The starting design, a 64-residue minibinder built around two helices, had no reliably modelled position on its target, a bacterial thioredoxin-like fold domain-containing protein.

Target sequence: MKIELYRTILCPRCLLVSRALQKIVAHSPHLELETIEVATNLMRTRKAGIKTVPTIKIGNDVLTGLILTPRMIHRFIEKHLQDNDSGPT

Starting sequence: PPPLLISFLINNIEQNKIFLEYLRRRRRRRRRRGGGDDDEDERLERIAERHLRIAERILAALLA

Predicted starting complex, target first:
């Protein structure tokens, strides 16, 4: 399962999110993390519909907010792992 | 500068102001408990202050 992190420089909130994602991916070999620097990937960021950072994207679902805590990130990832077991809605 | 980049910069400044205040309030609460993560929160607070100062200077230069 591929997890995308949209971030930029001058973003301390992005540092917290990156650390949390790196720890989660390190313990889950079927998870992949790709980090996208918005300042150098403006077209990709616009096409993905990303309007703020940090934003975590899994498939077509995004998690963004003023403060993304490790608990929120864990819950978002767990939701998508459980979606593989549970039927879609 | 492209409008998308300016919009990201404005949003980033606003969100970092809120984040800095959150870190300051969180740090005061954790001191009462003697939490081991206080040094990391303080480091993030210093980084956030520096990033905010730099981002505001860039925005001011773009608007001048």
């Amino acid at each position: 399962m591929k997890i995308e992190l949209y971030r930029t420089i001058l973003c301390p909130r992005c540092l917290l999110v990156s650390r949390a994602l790196q720890k989660i991916v390190a313990h889950s070999p079927h998870l992949e993390l790709e980090t996208i620097e918005v300042a150098t990937n403006l077209m990709r960021t616009r096409k993905a519909g990303i309007k703020t950072v940090p934003t975590i994207k899994i498939g077509n679902d995004v998690l963004t907010g003023l403060i993304l805590t490790p608990r929120m990130i864990h819950r978002f990832i767990e939701k998508h792992l459980q979606d593989n077991d549970s039927g879609p809605t | 500068p492209p409008p998308l980049l300016i919009s990201f910069l404005i949003n980033n400044i606003e969100q970092n102001k809120i984040f800095l205040e959150y870190l300051r309030r969180r740090r005061r609460r954790r001191r009462r408990r003697g939490g081991g993560d206080d040094d990391e929160d303080e480091r993030l607070e210093r980084i956030a202050e520096r990033h905010l100062r730099i981002a505001e200077r860039i925005l001011a230069a773009l608007l001048a």

All structures and effects described here were computed, and none was confirmed by experiment. Each mutant was compared with the reference, the best design up to that point, and its mutations were kept only if it improved on that design. Residues belong to the binder unless assigned to the target.

F8->I altered the first helix, where the contacts of F8 could not be assigned in the unsettled starting complex. The mutant was favored by the calculation and became the reference. I8 lay against target V38 and V53, suggesting that a compact, branched side chain suited this hydrophobic patch better than an aromatic ring.

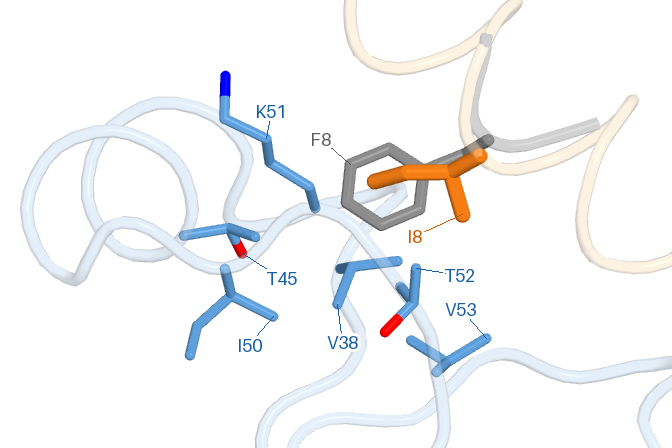
F8->I near target V38, T52 and V53, with the old side chain in gray, the new one in orange and target residues in blue. Only one of the repeated predictions is pictured each time, with dashes for its possible hydrogen bonds; the description keeps to bonds found in a majority of the models.

N12->M replaced a first-helix asparagine that hydrogen-bonded to target R13 and the backbone of target L10, and touched target C11 and V53. Predicted affinity was much lower, and the binder lost its defined placement. Methionine is longer and lacks the amide, so it probably could not satisfy these polar partners.

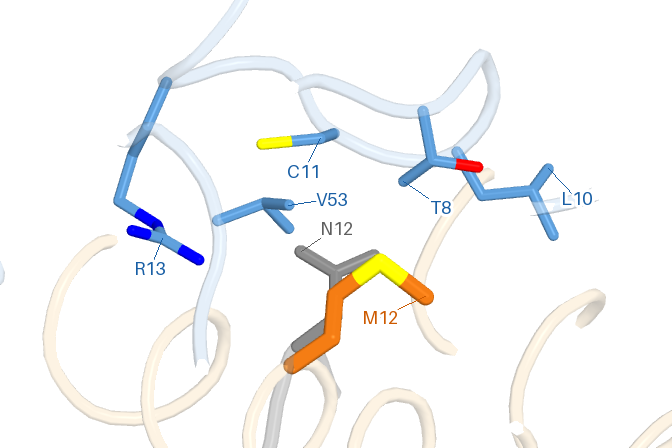
N12->M beside target L10, C11, R13 and V53.

L9->K introduced a charge at a first-helix position with no persistent target contact. The calculation was essentially indifferent. The lysine also stayed clear of the target, consistent with a position outside the interface.

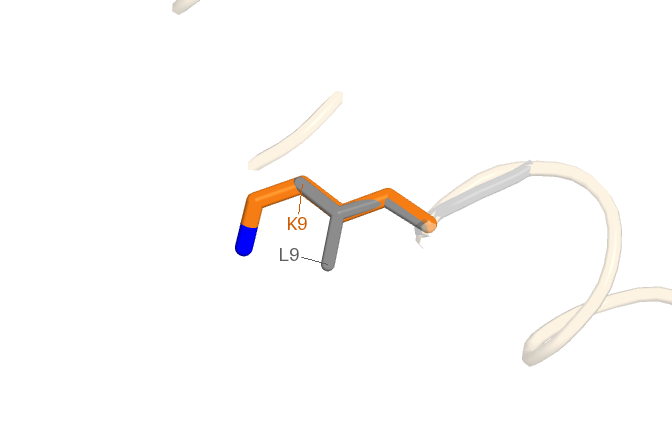
L9->K, with no target residue close enough to be drawn.

N11->Y enlarged a first-helix residue that only grazed target K51 and T52. The mutation was expected to hurt, and the complex could no longer be modelled reliably. The ring may have been too bulky for the space beside this target loop.

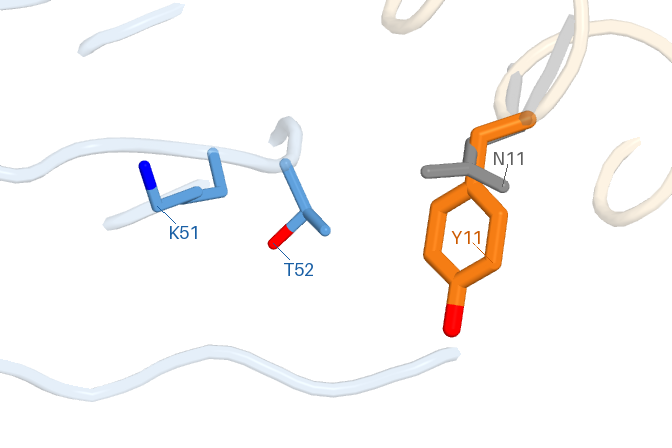
N11->Y beside target K51 and T52.

Y22->V + H51->R changed both helices. Y22 had rested on target I67, while H51 had contacted target L10 and P12 and hydrogen-bonded to the backbone of target C11. The pair was disfavored and left the binding mode uncertain. Either the smaller valine or the loss of the histidine's fit against the backbone could have been responsible.

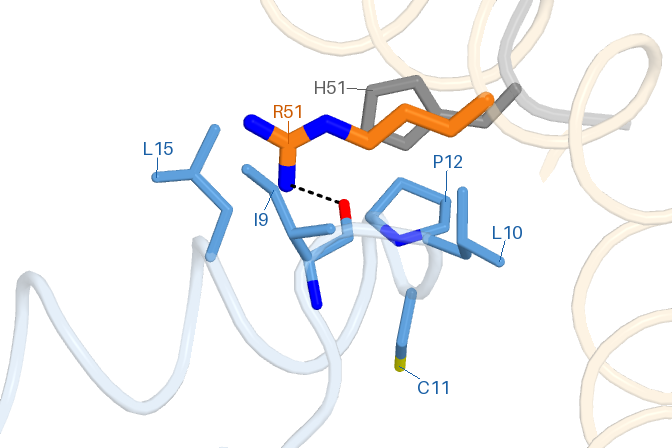
H51->R beside target L10, C11 and P12.

F19->M + L44->I altered neighbors at the interface. F19, in the first helix, had covered target P12, R13, L16 and I67, and L44, in the second, had touched target P12 and L16. Predicted affinity fell, and no dependable placement emerged. Both replacements were hydrophobic, so shape probably mattered here, although their effects could not be separated.

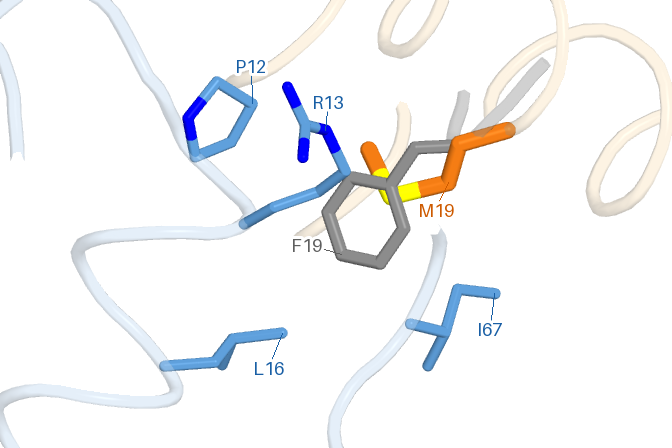
F19->M among target P12, R13, L16 and I67.

Q15->A shortened a first-helix residue that hydrogen-bonded to target R13 and lay against target R13 and L66. Predicted affinity was about the same. Alanine retained only a packing contact with target R13, so the glutamine's other interactions apparently contributed little in this reference.

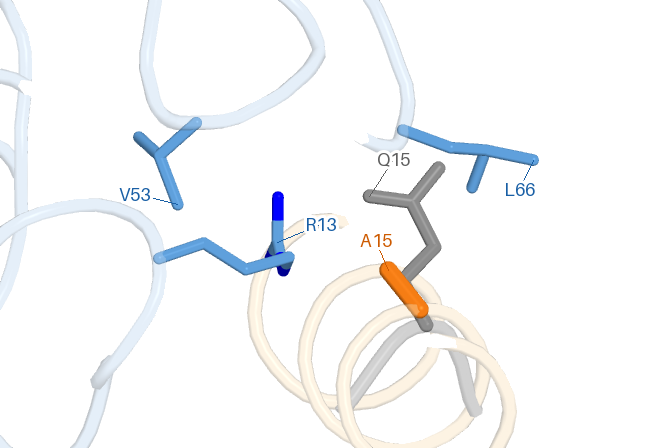
Q15->A near target R13, V53 and L66.

F19->A + E40->D removed the ring covering target P12, R13, L16 and I67 and shortened a second-helix glutamate that formed a salt bridge with target R19. The calculation disfavored the mutant and could not settle its position. Alanine may have left the hydrophobic surface uncovered, or aspartate may have fallen short of the arginine.

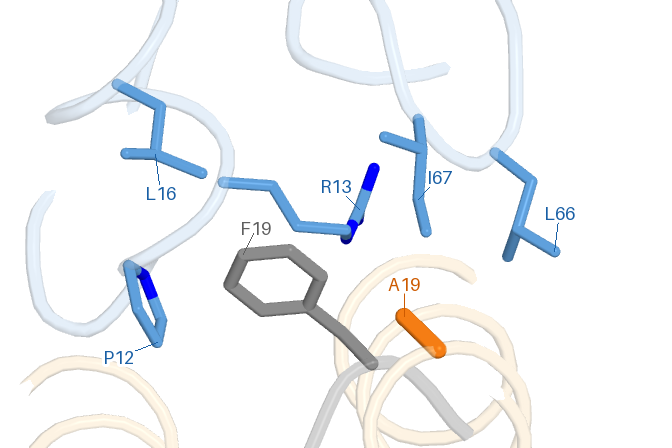
F19->A among target P12, R13, L16 and I67.

N16->P + A55->G again involved both helices. N16 had touched target P12 and hydrogen-bonded to target R13 and the backbone of target L10, whereas A55 had only brushed target L10. Together the mutations were expected to hurt, and the placement became unreliable. Proline and glycine both tend to destabilize helices, a plausible cause alongside the loss of the amide.

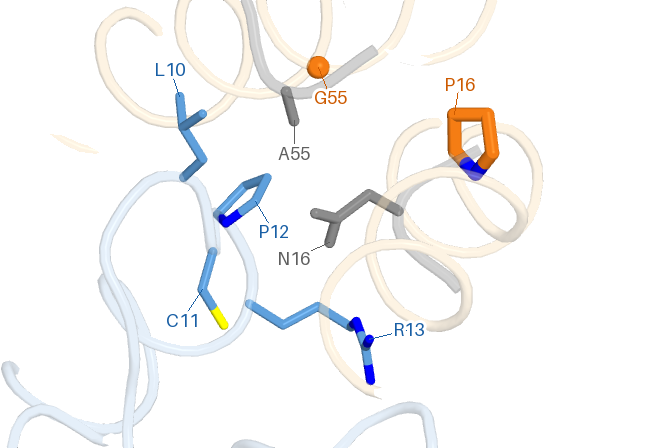
N16->P + A55->G around target L10, C11, P12 and R13.

N11->D + F19->Y placed an acid at the position grazing target K51 and T52 and added a hydroxyl to the ring covering target P12, R13, L16 and I67. Predicted affinity was higher, and both mutations entered the reference. D11 and the unchanged Q15 each gained a hydrogen bond to target T52, while Y19 kept the ring's contacts except that with target L16. Firmer polar anchoring on the loop may explain the gain, but neither mutation was tested alone.

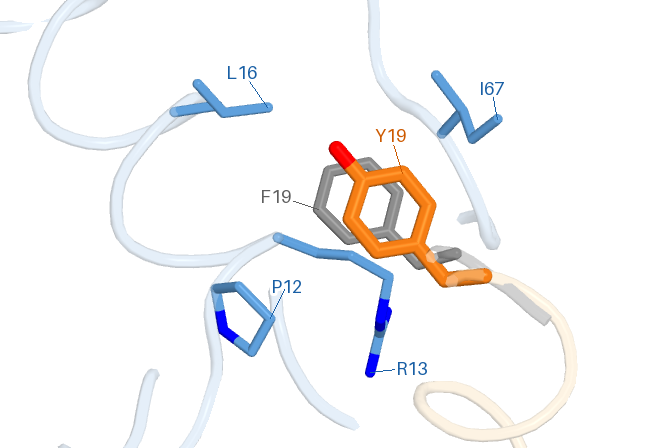
F19->Y among target P12, R13, L16 and I67.

L4->F enlarged a residue near the start of the first helix that lay against target L42, T45 and R46. The calculation showed no appreciable change. Phenylalanine reached the same partners, while I8 exchanged its contact with target V53 for one with target K51. This patch seemed to accept either hydrophobic side chain.

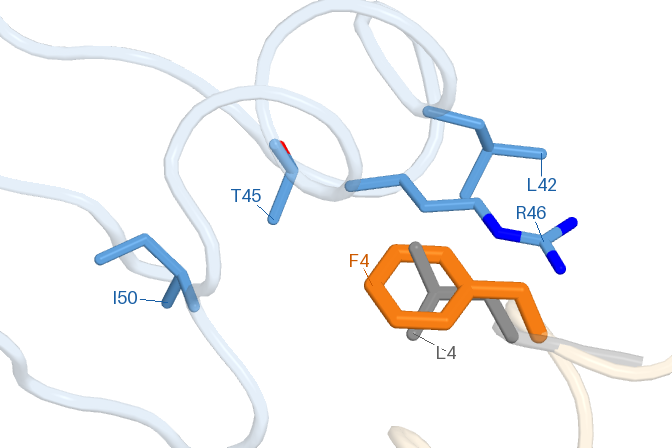
L4->F beside target L42, T45 and R46.

L4->F + Y19->Q combined that substitution beside target L42, T45 and R46 with removal of the ring touching target P12, R13 and I67. The mutant was strongly disfavored and had no well-defined binding mode. Because L4->F alone had been neutral in this reference, Y19->Q was the likely cause. A flexible polar side chain presumably could not replace the broad aromatic surface.

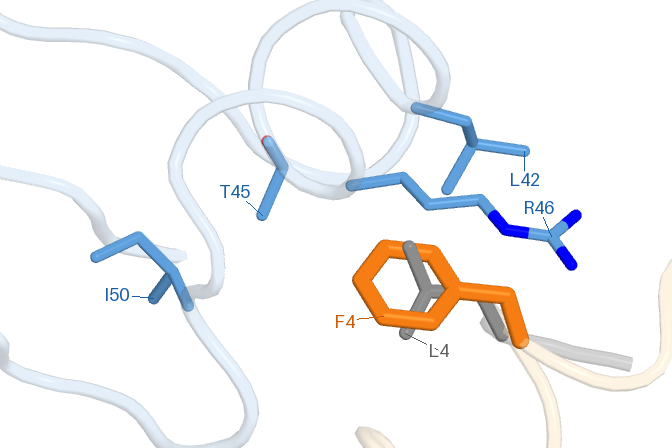
L4->F, from L4->F + Y19->Q, beside target L42, T45 and R46.

L44->Y changed a second-helix leucine that by now made only marginal contact with target L16. Predicted affinity was much higher, and the mutant became the reference. Y44 lay against target P12 and L16, Y19 regained contact with target L16, and the salt bridge from E40 to target R19 returned. The larger ring probably filled a gap over this hydrophobic surface and helped seat both helices.

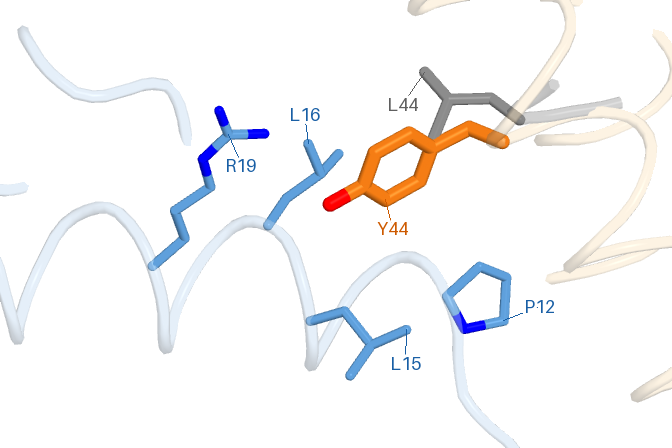
L44->Y near target P12, L15, L16 and R19.

L4->F + I18->R altered first-helix residues that touched target L42, T45 and R46, and target L66, respectively. The pair was expected to make little difference. Both new side chains kept those partners. Elsewhere, I8 gained contact with target K51 and D11 packed against target T52, while L5, I8 and N12 lost contact with target A39, V53 and C11, respectively. These shifts apparently balanced out or mattered little.

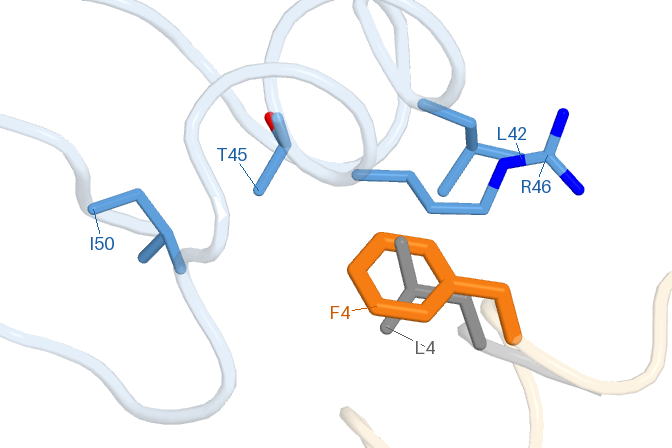
L4->F, from L4->F + I18->R, beside target L42, T45 and R46.

N16->D + Y44->M replaced the asparagine that touched target P12 and hydrogen-bonded to target R13, along with the tyrosine on target P12 and L16. Predicted affinity dropped sharply. Both new residues kept their packing partners, and D16 even formed a salt bridge with target R13, although H51 no longer packed against target C11. The contacts alone did not readily explain so large a loss.

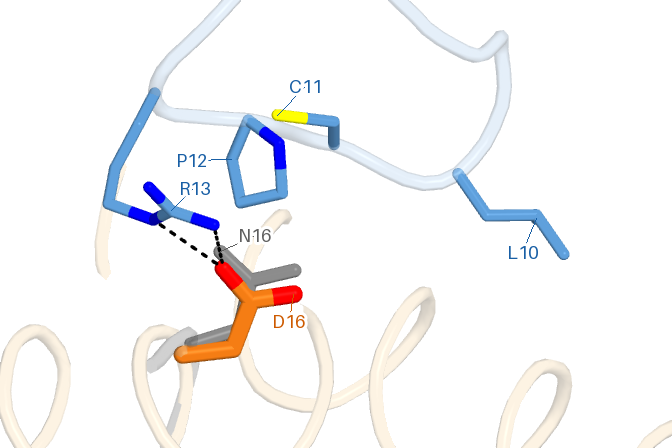
N16->D beside target L10, C11, P12 and R13.

I18->R was next made alone, at the position touching target L66. Predicted affinity was essentially unchanged. Arginine preserved the contact, probably through the aliphatic part of its side chain, which would leave the charged tip free to face solvent.

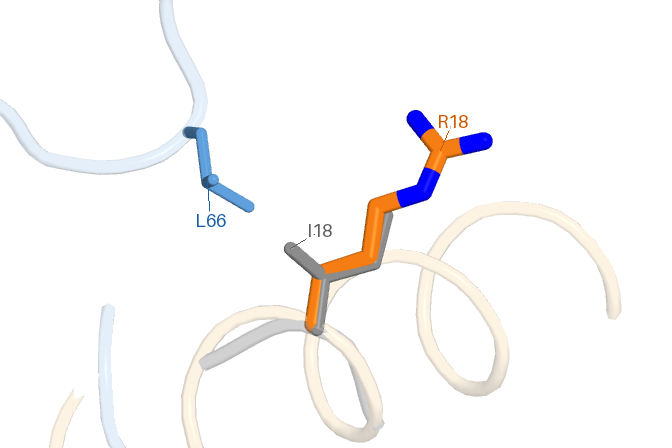
I18->R beside target L66.

L4->F was made alone in the Y44 reference, where leucine still lay against target L42, T45 and R46. The calculation neither favored nor disfavored it. F4 retained those contacts and I8 lost target V53, so the extra bulk seemed to shift the local packing without improving it.

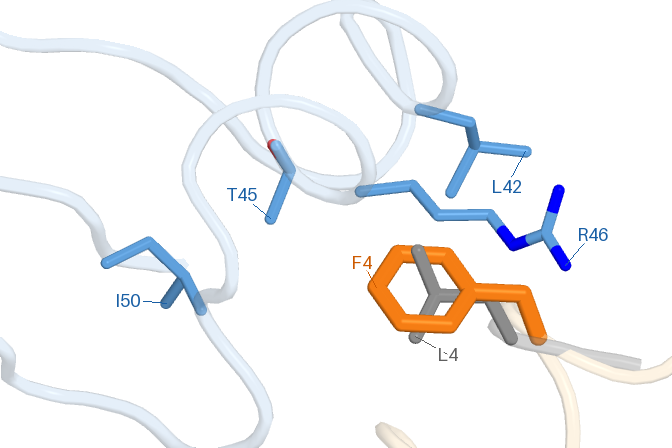
L4->F in the Y44 reference, beside target L42, T45 and R46.

Y44->M alone exchanged the ring on target P12 and L16 for a flexible chain. The mutation was expected to hurt. Methionine touched the same residues, but probably covered them less fully than a rigid, flat ring. The loss was smaller than for N16->D + Y44->M, implying that D16 had added a penalty despite its salt bridge, perhaps the cost of partly burying a charge.

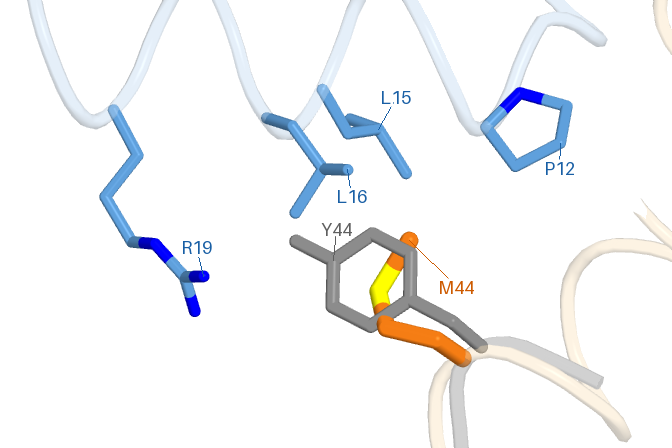
Y44->M near target P12, L15, L16 and R19.

L4->F + Y44->M changed the leucine on target L42, T45 and R46 together with the tyrosine on target P12 and L16. Predicted affinity was lower. Both positions kept their partners, but I8 lost contact with target V53 and N12 with target C11. In light of the single mutants, the decline most likely came from Y44->M.

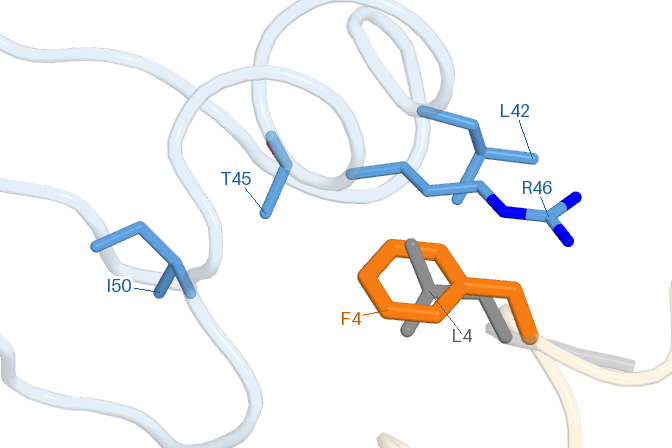
L4->F, from L4->F + Y44->M, beside target L42, T45 and R46.

The best design overall carried F8->I + N11->D + F19->Y + L44->Y. Its predicted affinity was much higher than that of the starting design, and its interface was modelled with confidence.

Final sequence: PPPLLISILIDNIEQNKIYLEYLRRRRRRRRRRGGGDDDEDERYERIAERHLRIAERILAALLA

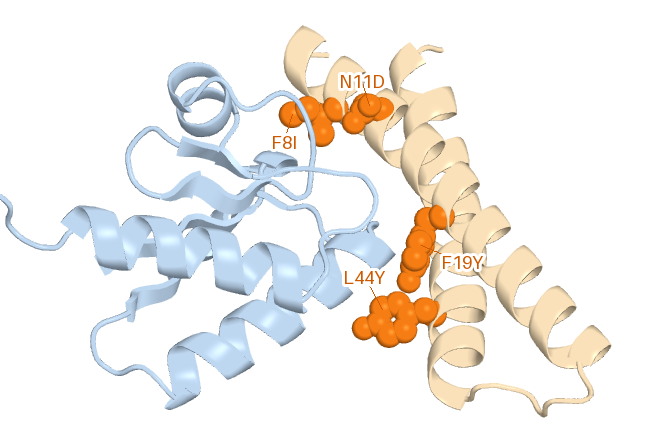
The final complex, with the target in pale blue, the binder in pale orange and side chains that differ from the start as orange spheres.

Overall, the predictions favored aromatic cover of the surface around target P12 and L16. Tyrosine at position 44 outperformed leucine and methionine. Position 19 appeared to need phenylalanine or tyrosine, although its non-aromatic replacements were all made alongside other mutations. On target V38 and V53, the calculation preferred isoleucine to phenylalanine at position 8.

Along the target segment from L10 to R13, the predictions favored small, neutral hydrogen-bonding residues, namely asparagine at position 12 and probably at 16. A small polar residue suited position 11, where aspartate bonded to target T52. H51 on the target C11 backbone, Y22 on target I67 and E40 opposite target R19 also belonged to the modelled interface, but their individual contributions were not isolated. Positions 4, 9, 15 and 18 tolerated the substitutions tried without a predicted gain.

The calculations argued against methionine at position 12, a bulky ring at 11, loss of the ring at 19 or 44 and, less directly, an acid at 16 or helix-breaking residues at 16 and 55. Close fit appeared to matter more to predicted affinity than added bulk or an extra charge pair.